A phenylalanine on a helix, just past a pair of loop lysines, was the landmark of this site on a CoA-binding domain-containing protein from Bacteroidota. Around it lay methionines, a few polar side chains and further phenylalanines from the target's C-terminal tail. All structures and outcomes here were computed, and none rested on binding measurements.

Target sequence: MASLKQIEEFMAATPVAFVGVSRNPKKFGHAAFKELKEKGLDIIPVNPLADEILGIKAYRDVKSMPPEVKGVIIMTRKDQTAGIVRDAREKGINNIWIQQMADSREALRDLEGSGINYVTGECILMHYKPHSIHKFHKGIRKFLGVFPK

Starting minibinder, 92 residues: ETAMQKELRRIRRGFKRIIRAAKKAAKQHGLLSSSVDGDDEDTHVKVLKALGFGKMLYDMVMDSDDPHDAQQRAAWFRSFARSNFPGFDSLL

The predicted pose of the binder on its target:
């Protein structure tokens, strides 16, 4: 489980590349990217098949990104993650977020001892301005909280 | 049908149960017109908007049955539901 310090360090490392975003608006990666962008995260899409996503220039891969990119979110199939980690390391990226369900033993082995700040086993949407019931009317929150534990 | 698709179907059923309960509460507290009725997508989206969520939340739960996408949706929604609706796991 990642520490608060690791998460805070990642969140400060902007612009952030998002690897695994699709042009298809019905895919979770597209919805996640859109939500993060709308919430103000300085985020850049990486997709080998798209020139742009939601009006933002997409880069083919991590290697082709501009040098000012500081972090990478990896939301790909598990078998693609290690290659993306290696490319990020070669690019000099020091902050990597491996979305829950996308981590692999090979990718984590490459990150251990590297000096790179990384987060794994966590959902980025739960750590960047997450949706919260707390802003709802007190009676609504109480009513919704009565479902059995 | 994969285990993850079955899990997503269970999650979607629980989500709709929460929305139906929230519809009643939202009407009771003046956040939703008493004339909003039904159990269709448009009604569910109206209920979510009255609670301060948007159509995007509905879509993140209800869009696409693609097996790869189902895994991400289920994992995300369980984290979201546990944070916002204590006892959600009891509905599954």
């Amino acid at each position: 489980m990642a520490s608060l310090k690791q998460i805070e360090e990642f969140m400060a490392a902007t612009p952030v590349a998002f690897v695994g975003v699709s042009r298809n608006p019905k895919k979770f990666g597209h919805a996640a990217f859109k939500e993060l962008k709308e919430k103000g995260l300085d985020i850049i899409p990486v997709n080998p098949l798209a020139d742009e996503i939601l009006g933002i220039k997409a880069y083919r891969d991590v290697k082709s990104m501009p040098p000012e990119v500081k972090g990478v979110i990896i939301m790909t199939r598990k078998d693609q993650t290690a290659g993306i980690v290696r490319d990020a390391r070669e690019k000099g990226i020091n902050n990597i977020w491996i979305q829950q369900m996308a981590d692999s033993r090979e990718a984590l082995r490459d990150l251990e001892g590297s000096g790179i700040n990384y987060v794994t086993g966590e959902c980025i949407l739960m750590h960047y301005k997450p949706h919260s019931i707390h802003k709802f009317h007190k009676g609504i929150r109480k009513f919704l909280g009565v479902f059995p534990k | 049908e994969t285990a993850m698709q079955k899990e997503l179907r269970r999650i979607r059923r629980g989500f709709k149960r929460i929305i139906r309960a929230a519809k009643k509460a939202a009407k009771q507290h003046g956040l939703l017109s008493s004339s909003v009725d039904g159990d269709d997508e448009d009604t569910h989206v109206k209920v979510l908007k009255a609670l301060g969520f948007g159509k995007m939340l509905y879509d993140m739960v209800m869009d696409s049955d693609d097996p790869h996408d189902a895994q991400q949706r289920a994992a995300w929604f369980r984290s979201f539901a546990r944070s916002n609706f204590p006892g959600f796991d009891s509905l599954l």

The starting binder approached mainly through its fourth helix, where D69, Q72, R73 and W76 surrounded that phenylalanine, target F28. In the preceding loop, binder D66 formed a salt bridge with target K27. All substitutions below were in the binder, and each mutant was built on the running best and compared with it.

M56E+S83Y gave a large predicted gain and became the running best. On the fourth helix, S83 had only grazed target M126, whereas the tyrosine lay against M126, P130 and S132. On the third helix, M56 had rested on target K34 and E35, but the glutamate found no steady partner. The binder shifted, bringing its H68 to target T76 and its S79 into a hydrogen bond with target Q100. The ring plausibly covered nonpolar surface beyond a serine's reach, though neither substitution was tested alone.

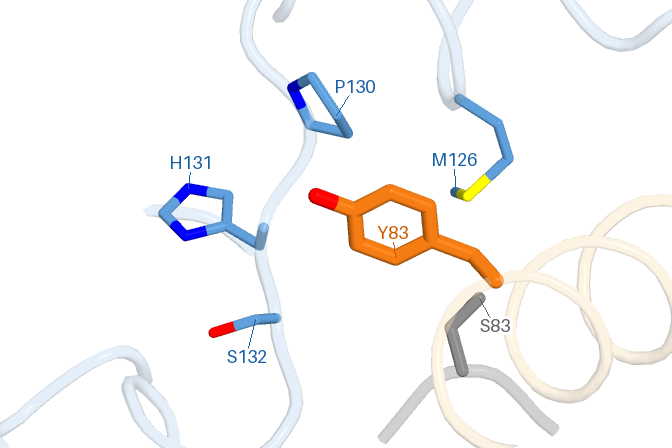
S83Y beside target M126, P130, H131 and S132, with the old side chain gray, the new one orange and target residues blue. These views use one predicted model apiece and draw its polar contacts as dashes; the text follows the consensus of the predictions, so the two can differ.

H68E+N84I was computed to be strongly unfavorable and was dropped. Binder H68 had hydrogen-bonded to the backbone of target M75 and touched T76 and R77; glutamate kept only R77. At the other end of the fourth helix, N84 had hydrogen-bonded to the backbone of target I133, while isoleucine merely brushed I133 and L144. The pose moved, and binder Y83 left target P130. Disturbing both ends of the helix at once may explain the loss.

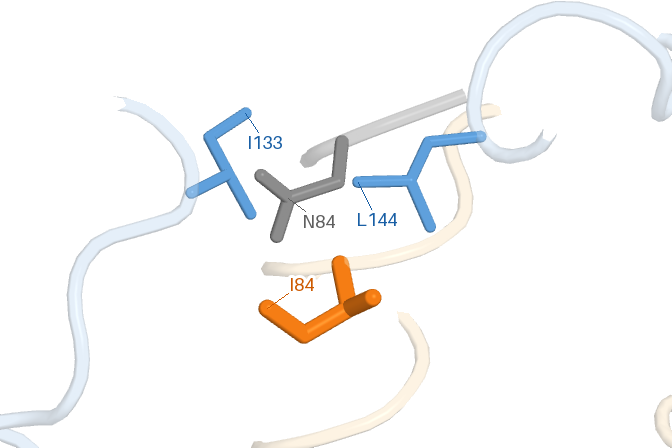
N84I near target I133 and L144, with the old binder laid onto the new pose.

With R73W the modelled interaction got stronger, and the substitution was carried forward. This fourth-helix arginine had touched target F28 and hydrogen-bonded to the backbone of K26. Tryptophan gave up that bond but lay against both F28 and A31 of the target, and in the adjusted pose binder Q72 bonded to the backbone of target M75. A broad aromatic face apparently suited this nonpolar patch better than a flexible, charged chain.

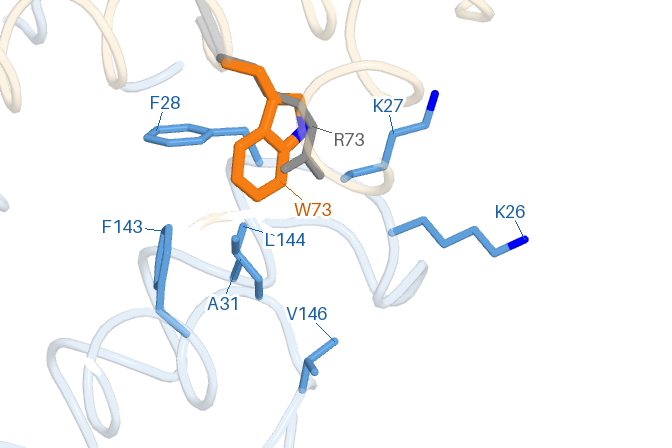
R73W among target K26, K27, F28, A31, F143, L144 and V146.

Q72M was predicted to be neutral, so glutamine stayed. Methionine kept the contact with target F28 and replaced the hydrogen bond to M75 with packing against M75, M101 and A102. The backbone of binder A75 also lost its bond to target Q100. The added packing seemed roughly to repay the lost polar contacts.

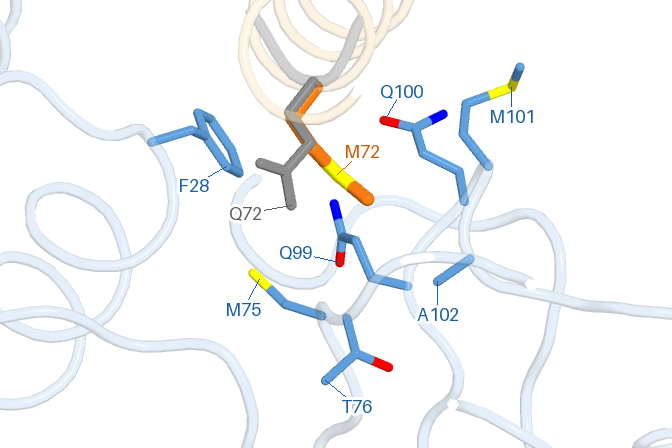
Q72M with target F28, M75, Q100, M101 and A102.

H68F+W73T brought a predicted loss and was set aside. Phenylalanine added target M75 to the histidine's contacts with T76 and R77, but threonine scarcely reached target F28 and lost A31. The binder moved, its Q72 changed hydrogen-bond partners, and its A75 came away from target Q100. Removal of the large ring was a likely cause, although the pair did not isolate it.

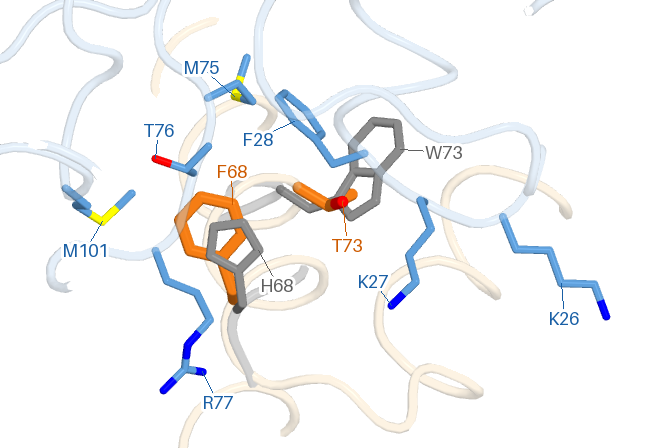
H68F+W73T near target K27, F28, M75, T76 and R77.

D66I+F80Y was predicted to be deleterious and was not kept. Isoleucine still touched target K27 but could not form the aspartate's salt bridge. On the fourth helix, tyrosine retained the phenylalanine's contacts with target M126 and I133 and added I140. The lost charge pair, or the cost of placing a hydroxyl among nonpolar side chains, may have outweighed the extra packing.

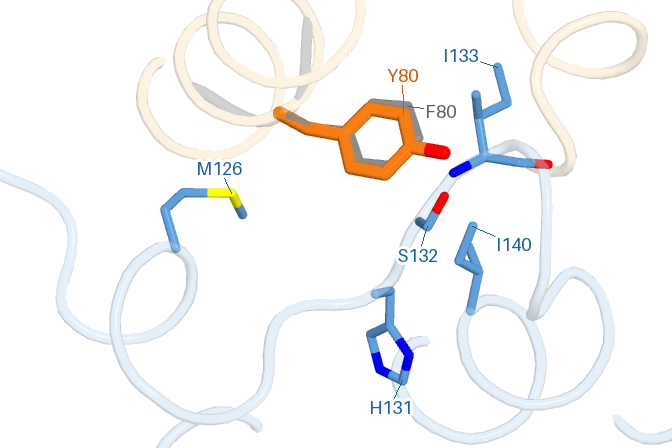
F80Y beside target M126, H131, S132, I133 and I140.

W73S made the modelled interaction weaker, and tryptophan was retained. Where the indole had covered target F28 and A31, serine hardly met F28. The binder resettled with its M60 against those two residues, but lost hydrogen bonds to target M75 and Q100. As a single substitution, this supported the inference that position 73 needed a large nonpolar surface, which threonine had also lacked.

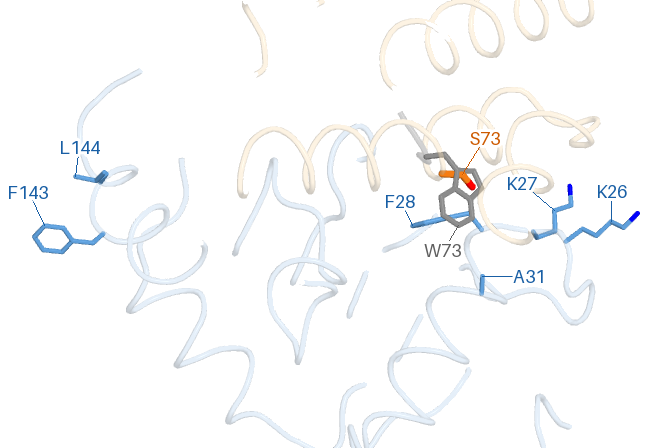
W73S among target K26, K27, F28, A31, F143 and L144.

L51F+D66R was computed to be unfavorable, leaving the running best unchanged. On the second helix, phenylalanine settled against target I133, which leucine had only skimmed. In the loop, arginine replaced the salt bridge with a positive charge close to target K27. That reversal probably cost more than any benefit from the ring.

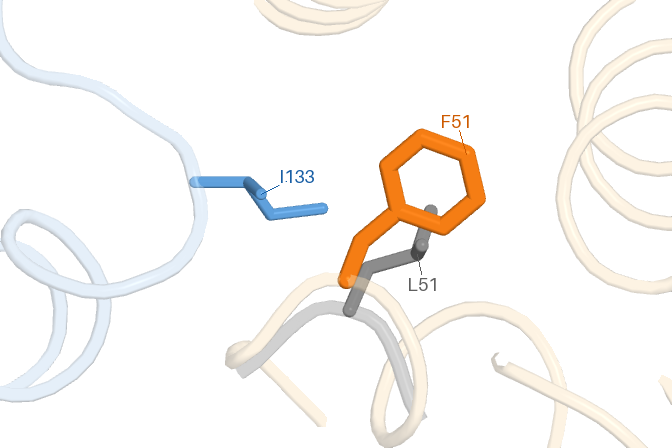
L51F next to target I133.

D66V alone produced a predicted loss and was discarded. Valine made only glancing contact with target K27, and a new contact between binder E56 and target F147 did not compensate. With no second substitution involved, the result suggested that a nonpolar side chain was a poor replacement for aspartate opposite this lysine.

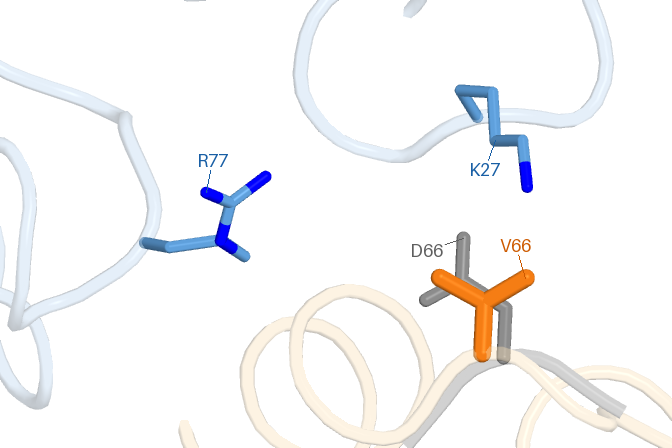
D66V with target K27 and R77.

H68S left the modelled interaction about as strong as before and was not adopted. The short serine largely withdrew from target T76 and R77, while binder Q72 moved its hydrogen bonding from target M75 to Q99 and the backbone of Q100. Either the histidine's packing contributed little or the rearranged glutamine made up for it.

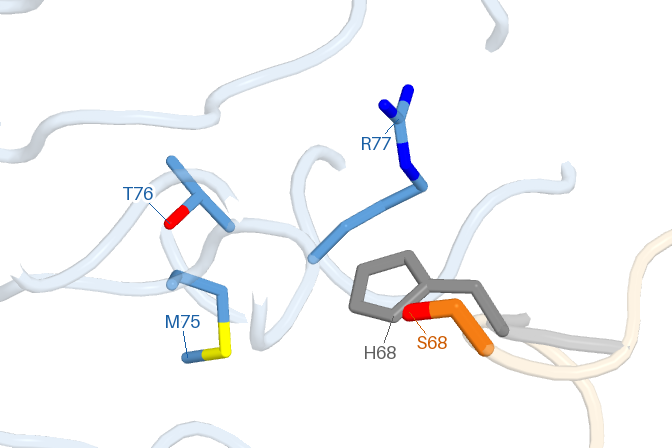
H68S beside target M75, T76 and R77.

A large predicted loss followed W76V+S79K, which was rejected. In the middle of the fourth helix, W76 had spanned target F28, L125 and M126; valine reached only F28. Lysine traded the serine's hydrogen bond to target Q100 for a bond to the G121 backbone, a salt bridge with E122 and contact with M126. The pose shifted, and binder H68 left target T76 and R77. New polar contacts apparently could not replace a central ring, though the lysine itself may have helped displace the helix.

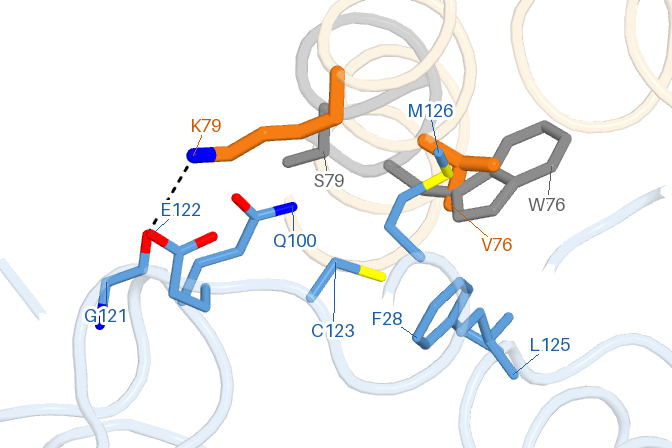
W76V+S79K among target F28, Q100, G121, E122, L125 and M126.

L31I+W76F was predicted to be beneficial and became the running best. Phenylalanine held the tryptophan's contacts with target F28, L125 and M126 and added F147, which binder W73 also reached in the shifted pose. At loop position 31, leucine's contact with target I133 gave way to a faint one with H137, and binder A75 lost its backbone bond to target Q100. The smaller ring may have let the target's tail fit closer while still spanning a gap that valine could not, but its effect was not separated from that of L31I.

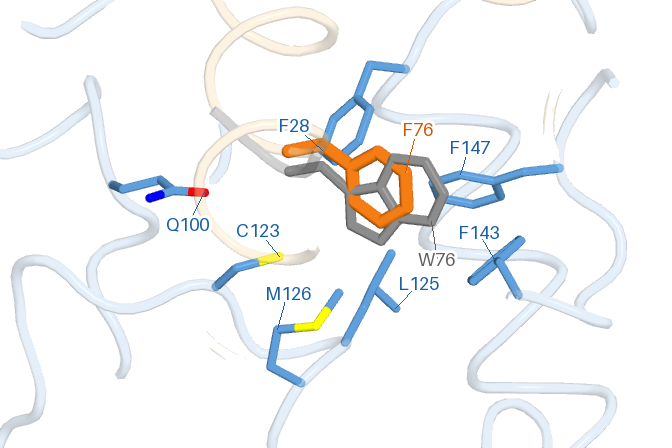
W76F with target F28, L125, M126, F143 and F147.

The modelled interaction got weaker with K49R+Q72I, and neither substitution was kept. On the second helix, K49 had lacked a steady partner, and arginine only brushed target P148. Isoleucine stayed on target F28 but lost the bond to M75, without the wider packing that methionine had supplied. As the binder moved, its D69 took over the salt bridge to target K27 and lost its bond to the F28 backbone, and binder F76 left target M126. A branched side chain may have fitted poorly at position 72.

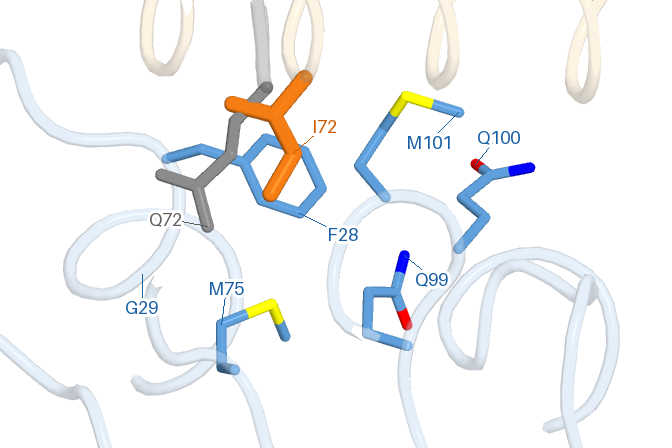
Q72I near target F28, G29, M75, Q99, Q100 and M101.

H29Y+M60W was computed to be unfavorable and went no further. Position 29, on the first helix, had no stable target contact with either side chain. On the third helix, M60 had touched target K26 and P148, while tryptophan kept only K26. Binder W73 gained a hydrogen bond to the backbone of target K26, so the contacts were mixed and did not clearly explain the loss.

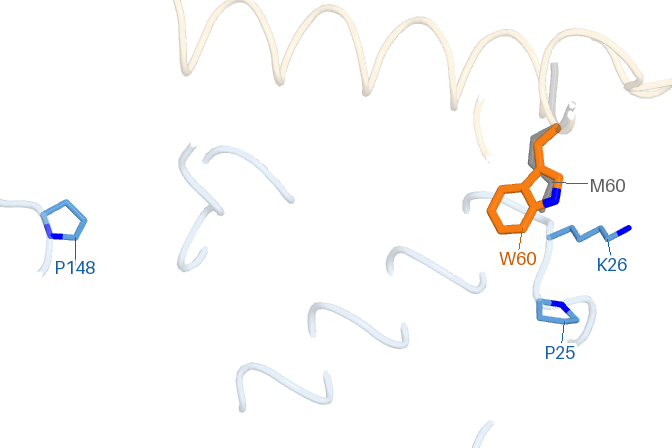
M60W beside target P25, K26 and P148.

E56D+D66N was predicted to be neutral, and the running best stood. Binder E56 had by now acquired a backbone-to-backbone hydrogen bond with target K149; aspartate leaned against K149 instead, and binder G54 supplied the backbone bond. Asparagine lost the salt bridge and barely met target K27. The bridge was therefore not indispensable: either a polar side chain of similar shape was tolerated, or the changes around position 56 offset the cost.

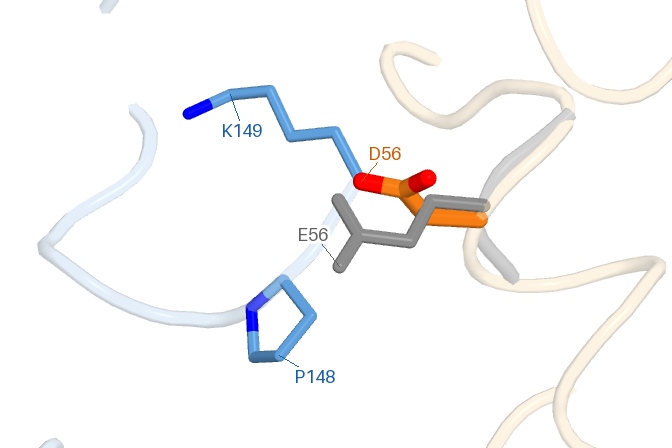
E56D next to target P148 and K149.

The best design overall carried L31I+M56E+R73W+W76F+S83Y. It showed a large predicted gain over the start, and its interface was modelled with confidence.

Final sequence: ETAMQKELRRIRRGFKRIIRAAKKAAKQHGILSSSVDGDDEDTHVKVLKALGFGKELYDMVMDSDDPHDAQQWAAFFRSFARYNFPGFDSLL

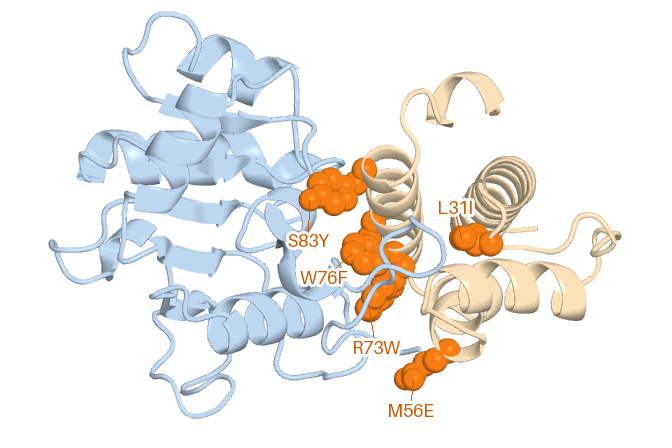
The whole final complex, with the target pale blue, the binder pale orange and side chains that differ from the start as orange spheres.

Taken together, the predictions favored a binder helix with a stripe of aromatic side chains. Binder W73 covered target F28 and A31 and reached K27, F147 and P148, while binder F76 linked target F28 to L125, M126 and F147. Binder F80 and Y83 extended the stripe across target M126, toward I133 and P130 respectively. Tryptophan at 73 had the most direct support, since F76 and Y83 each arrived with a second substitution.

Around that stripe, the favored design kept polar partners: binder D66 opposite target K27, binder D69 and Q72 bonded to the target backbone at F28 and M75, and binder S79 bonded to target Q100. Serine at 68 and methionine at 72 were tolerated, as was asparagine at 66 alongside E56D. The predictions disfavored small polar residues at 73 and nonpolar or positive ones at 66. On the evidence of paired substitutions only, they also argued against valine at 76, isoleucine at 72 or 84, and tryptophan at 60.